Varying a helical minibinder against uridine kinase

The surface that this binder covers on an Actinomycetes uridine kinase is made up of one side of a helix, nearby strands and several loops, some near the C terminus. It offers aromatic, aliphatic and charged side chains.

Target sequence: MLIDGRSGSGKTTTATWLAQRLDAPVVHTDDVAWHLHPTEWVSALLGGVLDPWIRHEEVAYRPPGWVERGREGAITVPVSDRLVIEGVGAARSALAPLANVVLWVQSDEDIAKERGIARDIELGRTPAEAADFWEEWMGFEQPFLALERPWERAALVVNGTPDTRVPAHSWIARGPL

Starting binder sequence: MSIIEAMLRKLRELLEEGDISFADFLMLFIEFWAEQGGYDPEEFVEAFDEALEIFMEFEERRRRR

This is the structural model for those sequences.
């Protein structure tokens, strides 16, 4: 399963909720991309995670950025029949054909920005630093998404900010957008 | 029988008739839940977990073919 969406869209929450119920491990593309490249991490994901997982091997992968920067631990995936991969660009053209299900998590851009900034503040940034980091990150994310258009490959579109005052059928729609 | 039990029975009937994708399962469950209106969020999660167990049972059967 591939779950894609803009930063702050609610994709991580959606992925964690579904993965728990599916009894499926979750791989976050941000872990693979850490100190590697914001958008050019597919070869690392394929070689380090997907290839061994397809062979029914336990995954214990240290991405290049982890090795170089001395980050402890590894991306671990037990032997499993199901896998959830979530991240900005998870549903790109190189990955989408490999998945049984592709989801796009849609949200209001202003709400997504508020969530992203609030999360960085919770992680220890000042409000000004969080706003600057958000703008810097959008400089990579927006052009990438405009080119790759991953929402066009989604079987379902999930509302990342459901209004509980509207009927539940407005929370999920058939794709593509 | 409860509304949730009726929904689970309908899901089993649809799964006996043929394959539905995980996407179709999600849409069916959400549409059914929306028709019920006003139910408690904890009841939603319990119903979803039961429906998912049924879906996963049929998926395993089909993977063995």
């Amino acid at each position: 399963m591939l779950i894609d969406g803009r930063s702050g869209s609610g994709k991580t929450t959606t992925a964690t909720w579904l993965a728990q119920r599916l009894d499926a491990p979750v791989v976050h593309t941000d872990d693979v991309a850490w100190h590697l490249h914001p958008t050019e991490w597919v070869s690392a994901l394929l070689g380090g995670v997907l290839d061994p997982w397809i062979r029914h091997e336990e995954v214990a992968y240290r991405p290049p950025g982890w090795v170089e920067r001395g980050r402890e631990g590894a991306i671990t995936v037990p032997v499993s029949d199901r896998l959830v991969i979530e991240g900005v660009g998870a549903a790109r053209s190189a990955l989408a054909p490999l998945a049984n299900v592709v989801l796009w998590v849609q949200s209001d851009e202003d709400i997504a920005k508020e969530r992203g900034i609030a999360r960085d503040i919770e992680l220890g940034r000042t409000p000004a630093e969080a706003a600057d980091f958000w703008e810097e990150w959008m400089g990579f994310e927006q052009p990438f998404l405009a080119l790759e258009r991953p929402w066009e490959r989604a079987a379902l579109v999930v509302n990342g900010t459901p209004d509980t005052r509207v009927p539940a059928h407005s929370w999920i729609a058939r794709g593509p957008l | 029988m409860s509304i949730i039990e009726a929904m689970l029975r309908k899901l089993r009937e649809l799964l006996e008739e043929g394959d539905i994708s995980f996407a179709d399962f999600l849409m069916l469950f959400i549409e059914f839940w929306a028709e019920q209106g006003g139910y408690d969020p904890e009841e939603f999660v319990e119903a979803f977990d039961e429906a998912l167990e049924i879906f996963m049972e049929f998926e395993e059967r089909r993977r063995r073919r």

All structures here are models, and every effect on binding is calculated rather than measured. Substitutions always refer to the binder, and each variant is compared with the baseline, the best design so far. The starting design is the first baseline, although the model cannot place it reliably on the target.

The first variant combines Tyr39Asp, in a loop, with Val45Glu, in helix 3, and its predicted affinity is higher. Asp39 makes no lasting contact, but Glu45 forms a salt bridge with target Arg21. This charge pair, impossible for valine, may help fix the binder in place. Both substitutions enter the baseline.

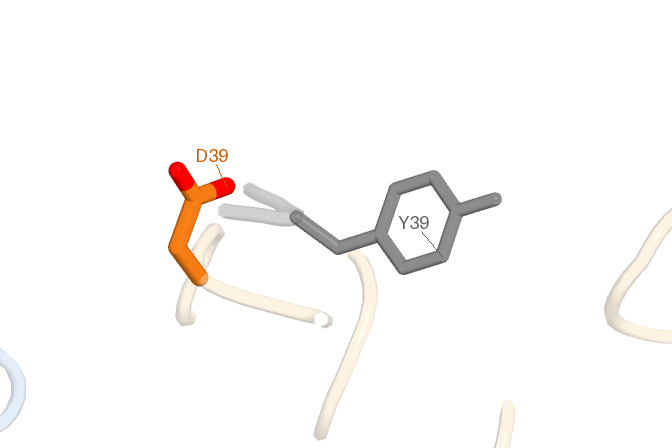
Tyr39Asp, with no target residue near enough to draw; close-ups show old side chains in gray, new ones in orange and target residues in blue. These views use one predicted model apiece and draw its polar contacts as dashes; the description keeps to bonds found in a majority of the models.

With Ile30Arg in helix 2 and Phe44Ser and Phe48Tyr in helix 3, predicted binding is greatly reduced. In the baseline, Ile30 touches target Ala168 and Ile172, Phe44 meets target Trp17 and Trp171, and Phe48 meets target Trp17 and Arg21. Polar groups probably suit these largely nonpolar contacts poorly. The variant has no reliable placement and is dropped.

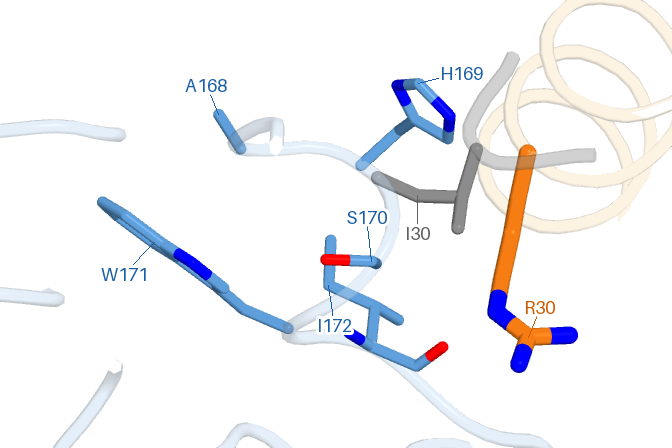
Ile30Arg beside target Ala168, Trp171 and Ile172.

Met27Ile and Glu31Pro, both in helix 2, give much lower predicted affinity. Met27 had lain against target Leu156, Ile172, Ala173 and Arg174, while Glu31 had no stable partner. Proline cannot donate a backbone hydrogen bond and may distort the helix. No dependable binding mode remains, and the baseline stands.

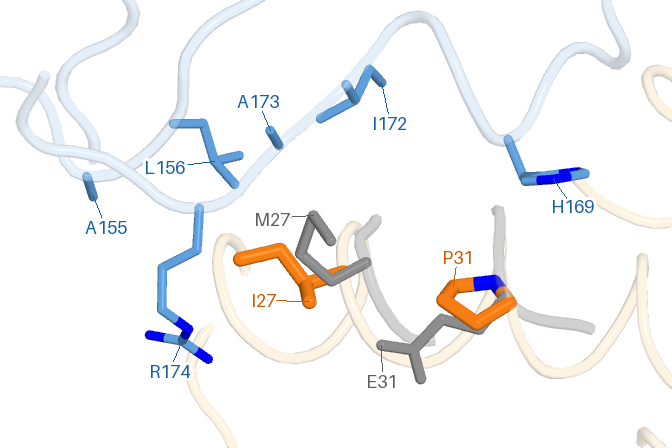
Met27Ile and Glu31Pro near target Leu156, Ile172 and Arg174.

Predicted binding is improved by Ile4Val in helix 1 together with Phe22Leu, Met27Val and Ala34Asn in helix 2. Binder residue 22 trades target Met1 for Val101 while still touching the target's own Leu22, and Val27 retains only target Leu156. Val4 and Asn34 make no steady contact. The binder shifts, losing the salt bridge from its Asp24 to target Arg174, but Glu45 now hydrogen-bonds to target Trp17 and Phe48 reaches target Leu18. Smaller side chains may allow a closer fit. All four are kept.

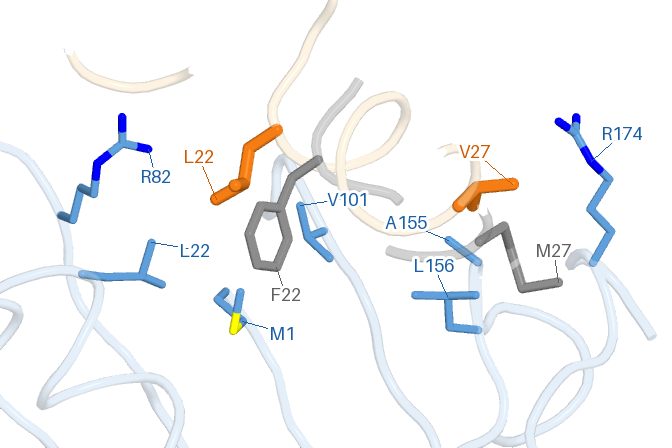
Phe22Leu and Met27Val near target Met1, Leu22, Val101 and Leu156.

Val27Ile, paired with Asp49Glu in helix 3, leaves predicted affinity lower. Ile27 adds target Arg174 to its Leu156 contact, and Glu49 preserves the salt bridge to target Arg21 while also resting against it. These contacts do not explain the loss. Neither substitution is retained.

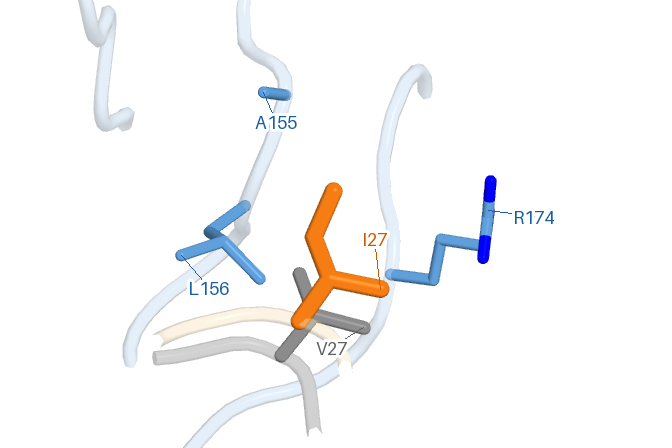
Val27Ile beside target Ala155, Leu156 and Arg174.

For Glu45Val with Phe48Trp, predicted binding is sharply reduced. Valine gives up the polar bonds to target Trp17 and Arg21, and tryptophan may be too bulky for the space Phe48 fills among target Trp17, Leu18 and Arg21. The model can no longer place the binder with confidence, and the pair is discarded.

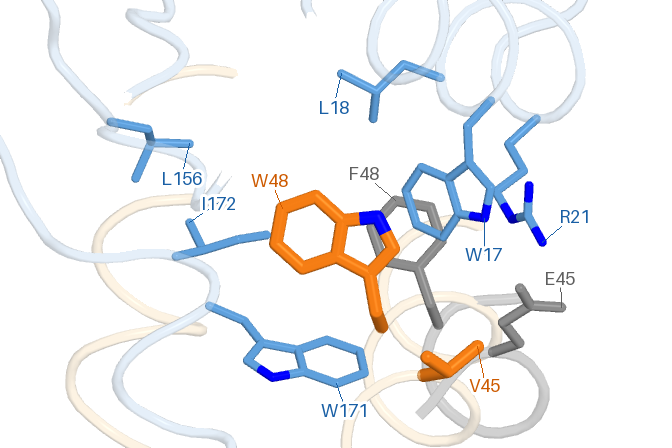
Phe48Trp and Glu45Val near target Trp17, Leu18 and Arg21.

Glu31Ala and Phe44Asn also give far lower predicted affinity, with no settled binding mode. Glu31 had no persistent contact, so the likelier cause is the exchange of an aromatic ring lying on target Trp171 for a small polar amide. The baseline stays.

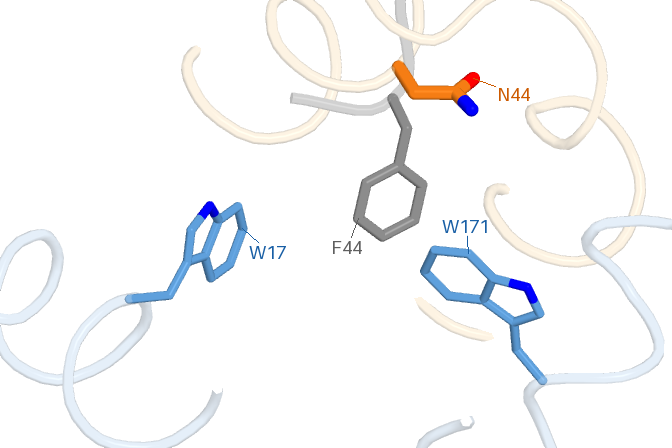
Phe44Asn near target Trp17 and Trp171, with the variant overlaid on the earlier design's pose.

Combining Ala23Lys in helix 2 with Glu45Asp makes predicted affinity higher. Lys23 keeps alanine's contact with target Val101 and adds Ala155, plausibly through its long hydrocarbon stem, although binder Leu22 leaves Val101. The shorter Asp45 gives up the bonds to target Trp17 and Arg21 and hydrogen-bonds to target His169 instead. This becomes the baseline.

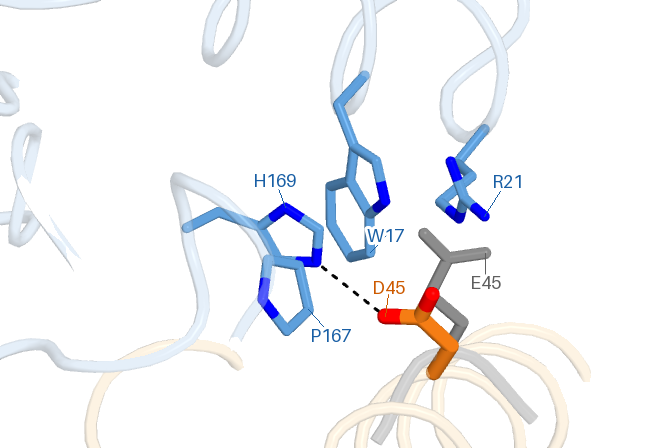
Glu45Asp among target Trp17, Arg21 and His169.

The helix 3 pair Glu43Leu and Met56Phe improves predicted binding. Residue 43 has no stable contact in either form. Met56 only grazed target Leu22 and Arg82, whereas Phe56 packs against both, so its broad ring is the probable source of the gain. Both are carried forward.

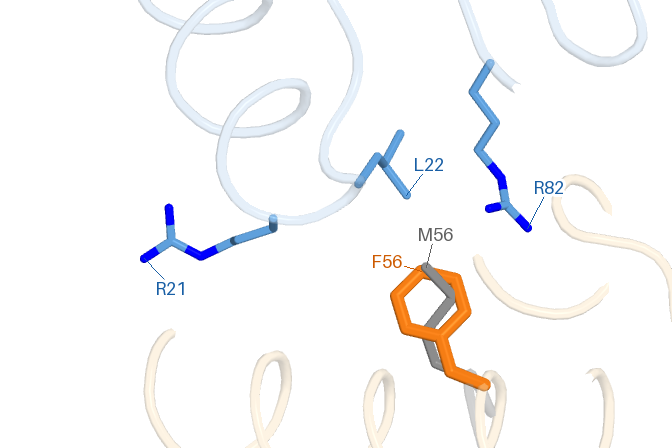
Met56Phe beside target Arg21, Leu22 and Arg82.

With Glu16Asp in helix 1, Asp45Glu and the C-terminal Arg65Gln, predicted binding is essentially unchanged. Residues 16 and 65 hold no target contact before or after. Glu45 exchanges the hydrogen bond to target His169 for bonds to Trp17 and Arg21, apparently an even trade. The baseline is retained.

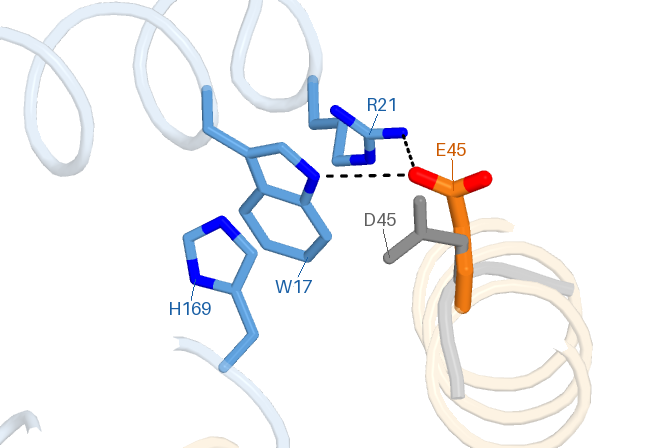
Asp45Glu with target Trp17, Arg21 and His169.

Asp45Glu and Arg65Gln without the helix 1 substitution again leave predicted affinity about the same, and are not adopted. Glu45 makes the same exchange, and Ile30 gains target Ala173. Either acid seems to serve at position 45, which suggests that Lys23 drove the earlier gain.

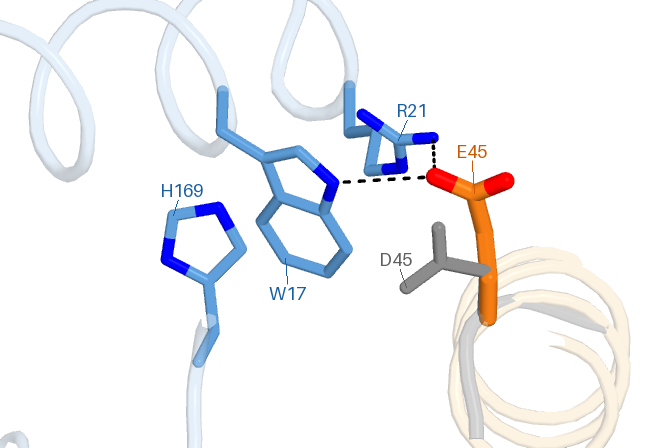
Asp45Glu near target Trp17, Arg21 and His169.

Predicted affinity is lower for the combination of Ile30Val with Pro41Val, Phe48Val and Asp49Gln in helix 3. Val30 exchanges target Trp171 for Ile172 and Ala173, and Val41 gains target Thr164 and Trp171. However, Val48 keeps only target Trp17, and neutral Gln49 loses the salt bridge to target Arg21. New hydrogen bonds from Asn34 to the target backbone apparently cannot compensate, and the variant is set aside.

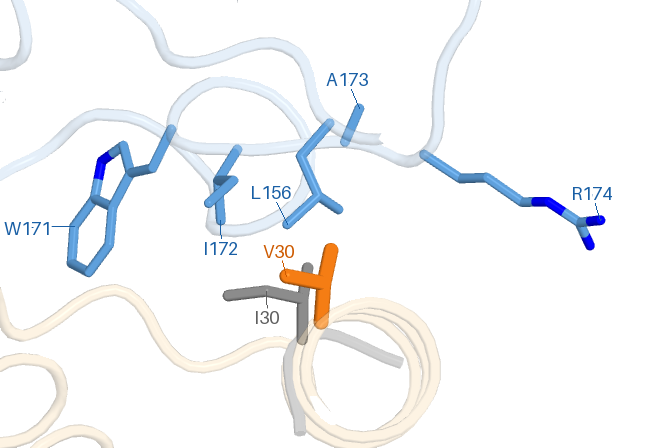
Ile30Val beside target Leu156, Trp171, Ile172 and Ala173.

Val27Asp, Glu31Asp and Phe48Asp reduce predicted binding severely. In this baseline, Val27 rests on target Leu156 and Arg174, with which Glu31 forms a salt bridge. Aspartate at 27 and 48 would put charges against target Leu156 and Leu18, where shedding water is probably costly. The binder's position becomes uncertain, and none is kept.

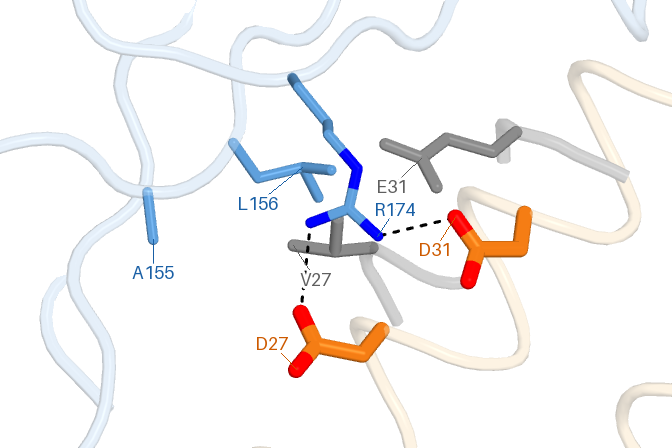
Val27Asp and Glu31Asp near target Leu156 and Arg174.

When Phe44Leu accompanies Asp45Glu, predicted affinity is lower. Phe44 had touched target Trp17, His169 and Trp171, but Leu44 holds none of them. Glu45 makes its usual bonds and appeared neutral before, so the missing ring is the likely cause: hydrophobicity alone seems insufficient here. The baseline is unaltered.

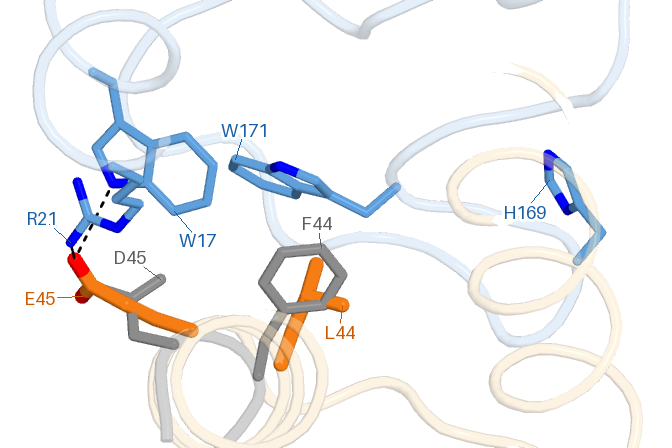
Asp45Glu and Phe44Leu near target Trp17, Arg21, His169 and Trp171.

Pro41Val with Arg63Gln, at the end of helix 3, reduces predicted binding. Val41 gains contact with target Ala168 and His169. Gln63 loses arginine's salt bridge to target Asp81, though it also removes a positive charge near target Arg82. The lost bridge or the lost rigidity of proline could be responsible. Both are dropped.

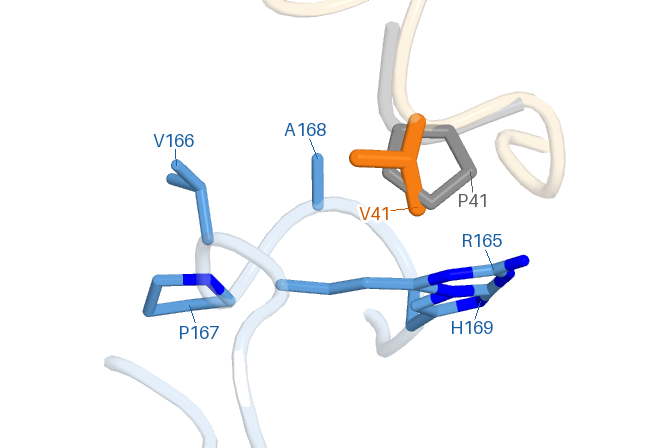
Pro41Val beside target Pro167, Ala168 and His169.

Asp39Gln and Phe48Leu yield much lower predicted affinity. Gln39 merely brushes target Ala168, while Leu48 keeps target Trp17 but loses Leu18 and Arg21. Ile30 also slips off target Leu156 and Trp171, and Phe44 off Trp17, suggesting that the ring at 48 supports the surrounding packing. The baseline holds.

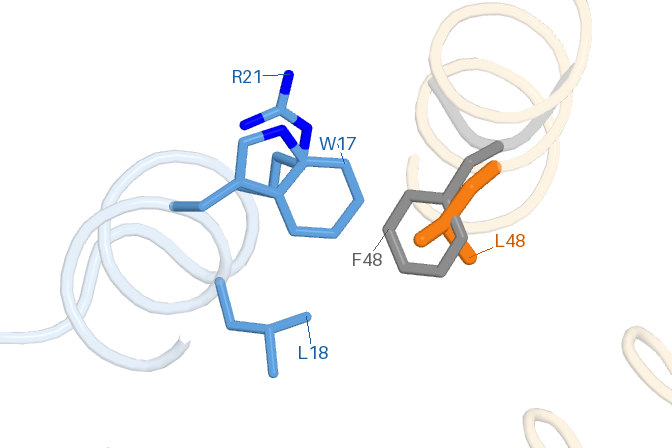
Phe48Leu near target Trp17, Leu18 and Arg21.

With Arg12Leu in helix 1, Leu28Gly in helix 2 and Asp45Glu, predicted binding is improved. Glu45 again trades target His169 for Trp17 and Arg21, and binder Leu26 gains target Val101. Residues 12 and 28 have no steady contact before or after, so the gain is hard to explain; they may adjust how the helices sit. All three join the baseline.

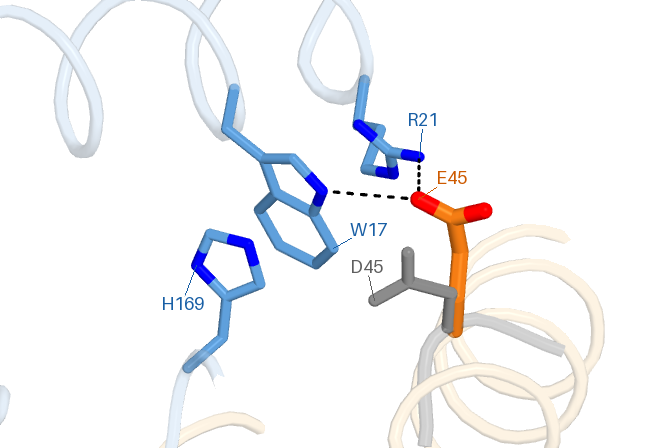
Asp45Glu alongside target Trp17, Arg21 and His169.

Leu26Val, Val27Phe and Ile30Leu in helix 2, with Glu59Tyr in helix 3, make predicted affinity far lower. The first three reshape the face lying on target Val101, Leu156 and Trp171 through Ala173, and tyrosine removes a salt bridge to target Arg82. Any of these might explain why no reliable placement remains. The variant is discarded.

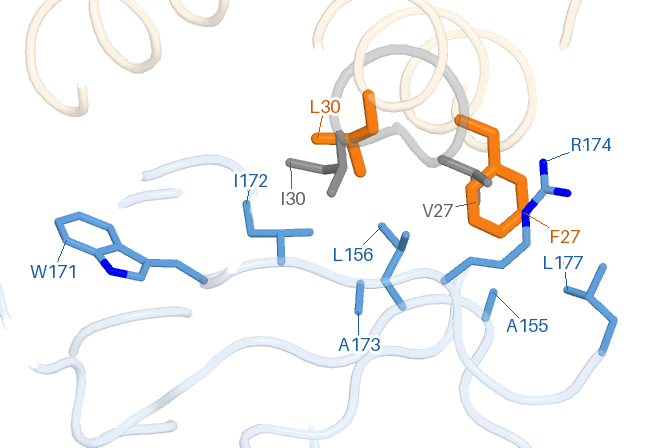
Val27Phe and Ile30Leu near target Leu156, Trp171, Ile172 and Ala173.

The best design is therefore the baseline completed by Arg12Leu, Leu28Gly and Asp45Glu. Its interface is modelled with confidence, and its predicted affinity is far higher than that of the starting design.

Final binder sequence: MSIVEAMLRKLLELLEEGDISLKDFLVGFIEFWNEQGGDDPELFEEAFDEALEIFFEFEERRRRR

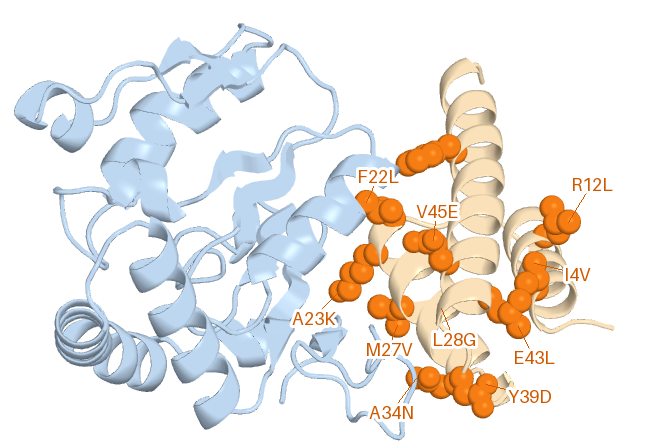
The final complex, with the target in pale blue, the binder in pale orange and side chains that differ from the start as orange spheres.

For this target, the predictions favor a nonpolar face across two helices, edged by acidic residues. On helix 3, they favor phenylalanine at 44 against target Trp171, at 48 against target Trp17, Leu18 and Arg21, and at 56 against target Leu22 and Arg82, with binder Leu52 lying on target Arg21 and Leu22. An acid suits position 45, while Asp49 and Glu59 pair with target Arg21 and Arg82, respectively.

On helix 2, they favor modest aliphatic side chains at 22, 26, 27 and 30, and lysine at 23, together covering target Leu22, Val101, Ala155, Leu156 and Trp171 through Ala173. They argue against replacing the rings at 44 and 48, putting charge at 27 or 30, placing proline within helix 2 and removing salt bridges, although each of these was tested only alongside other substitutions.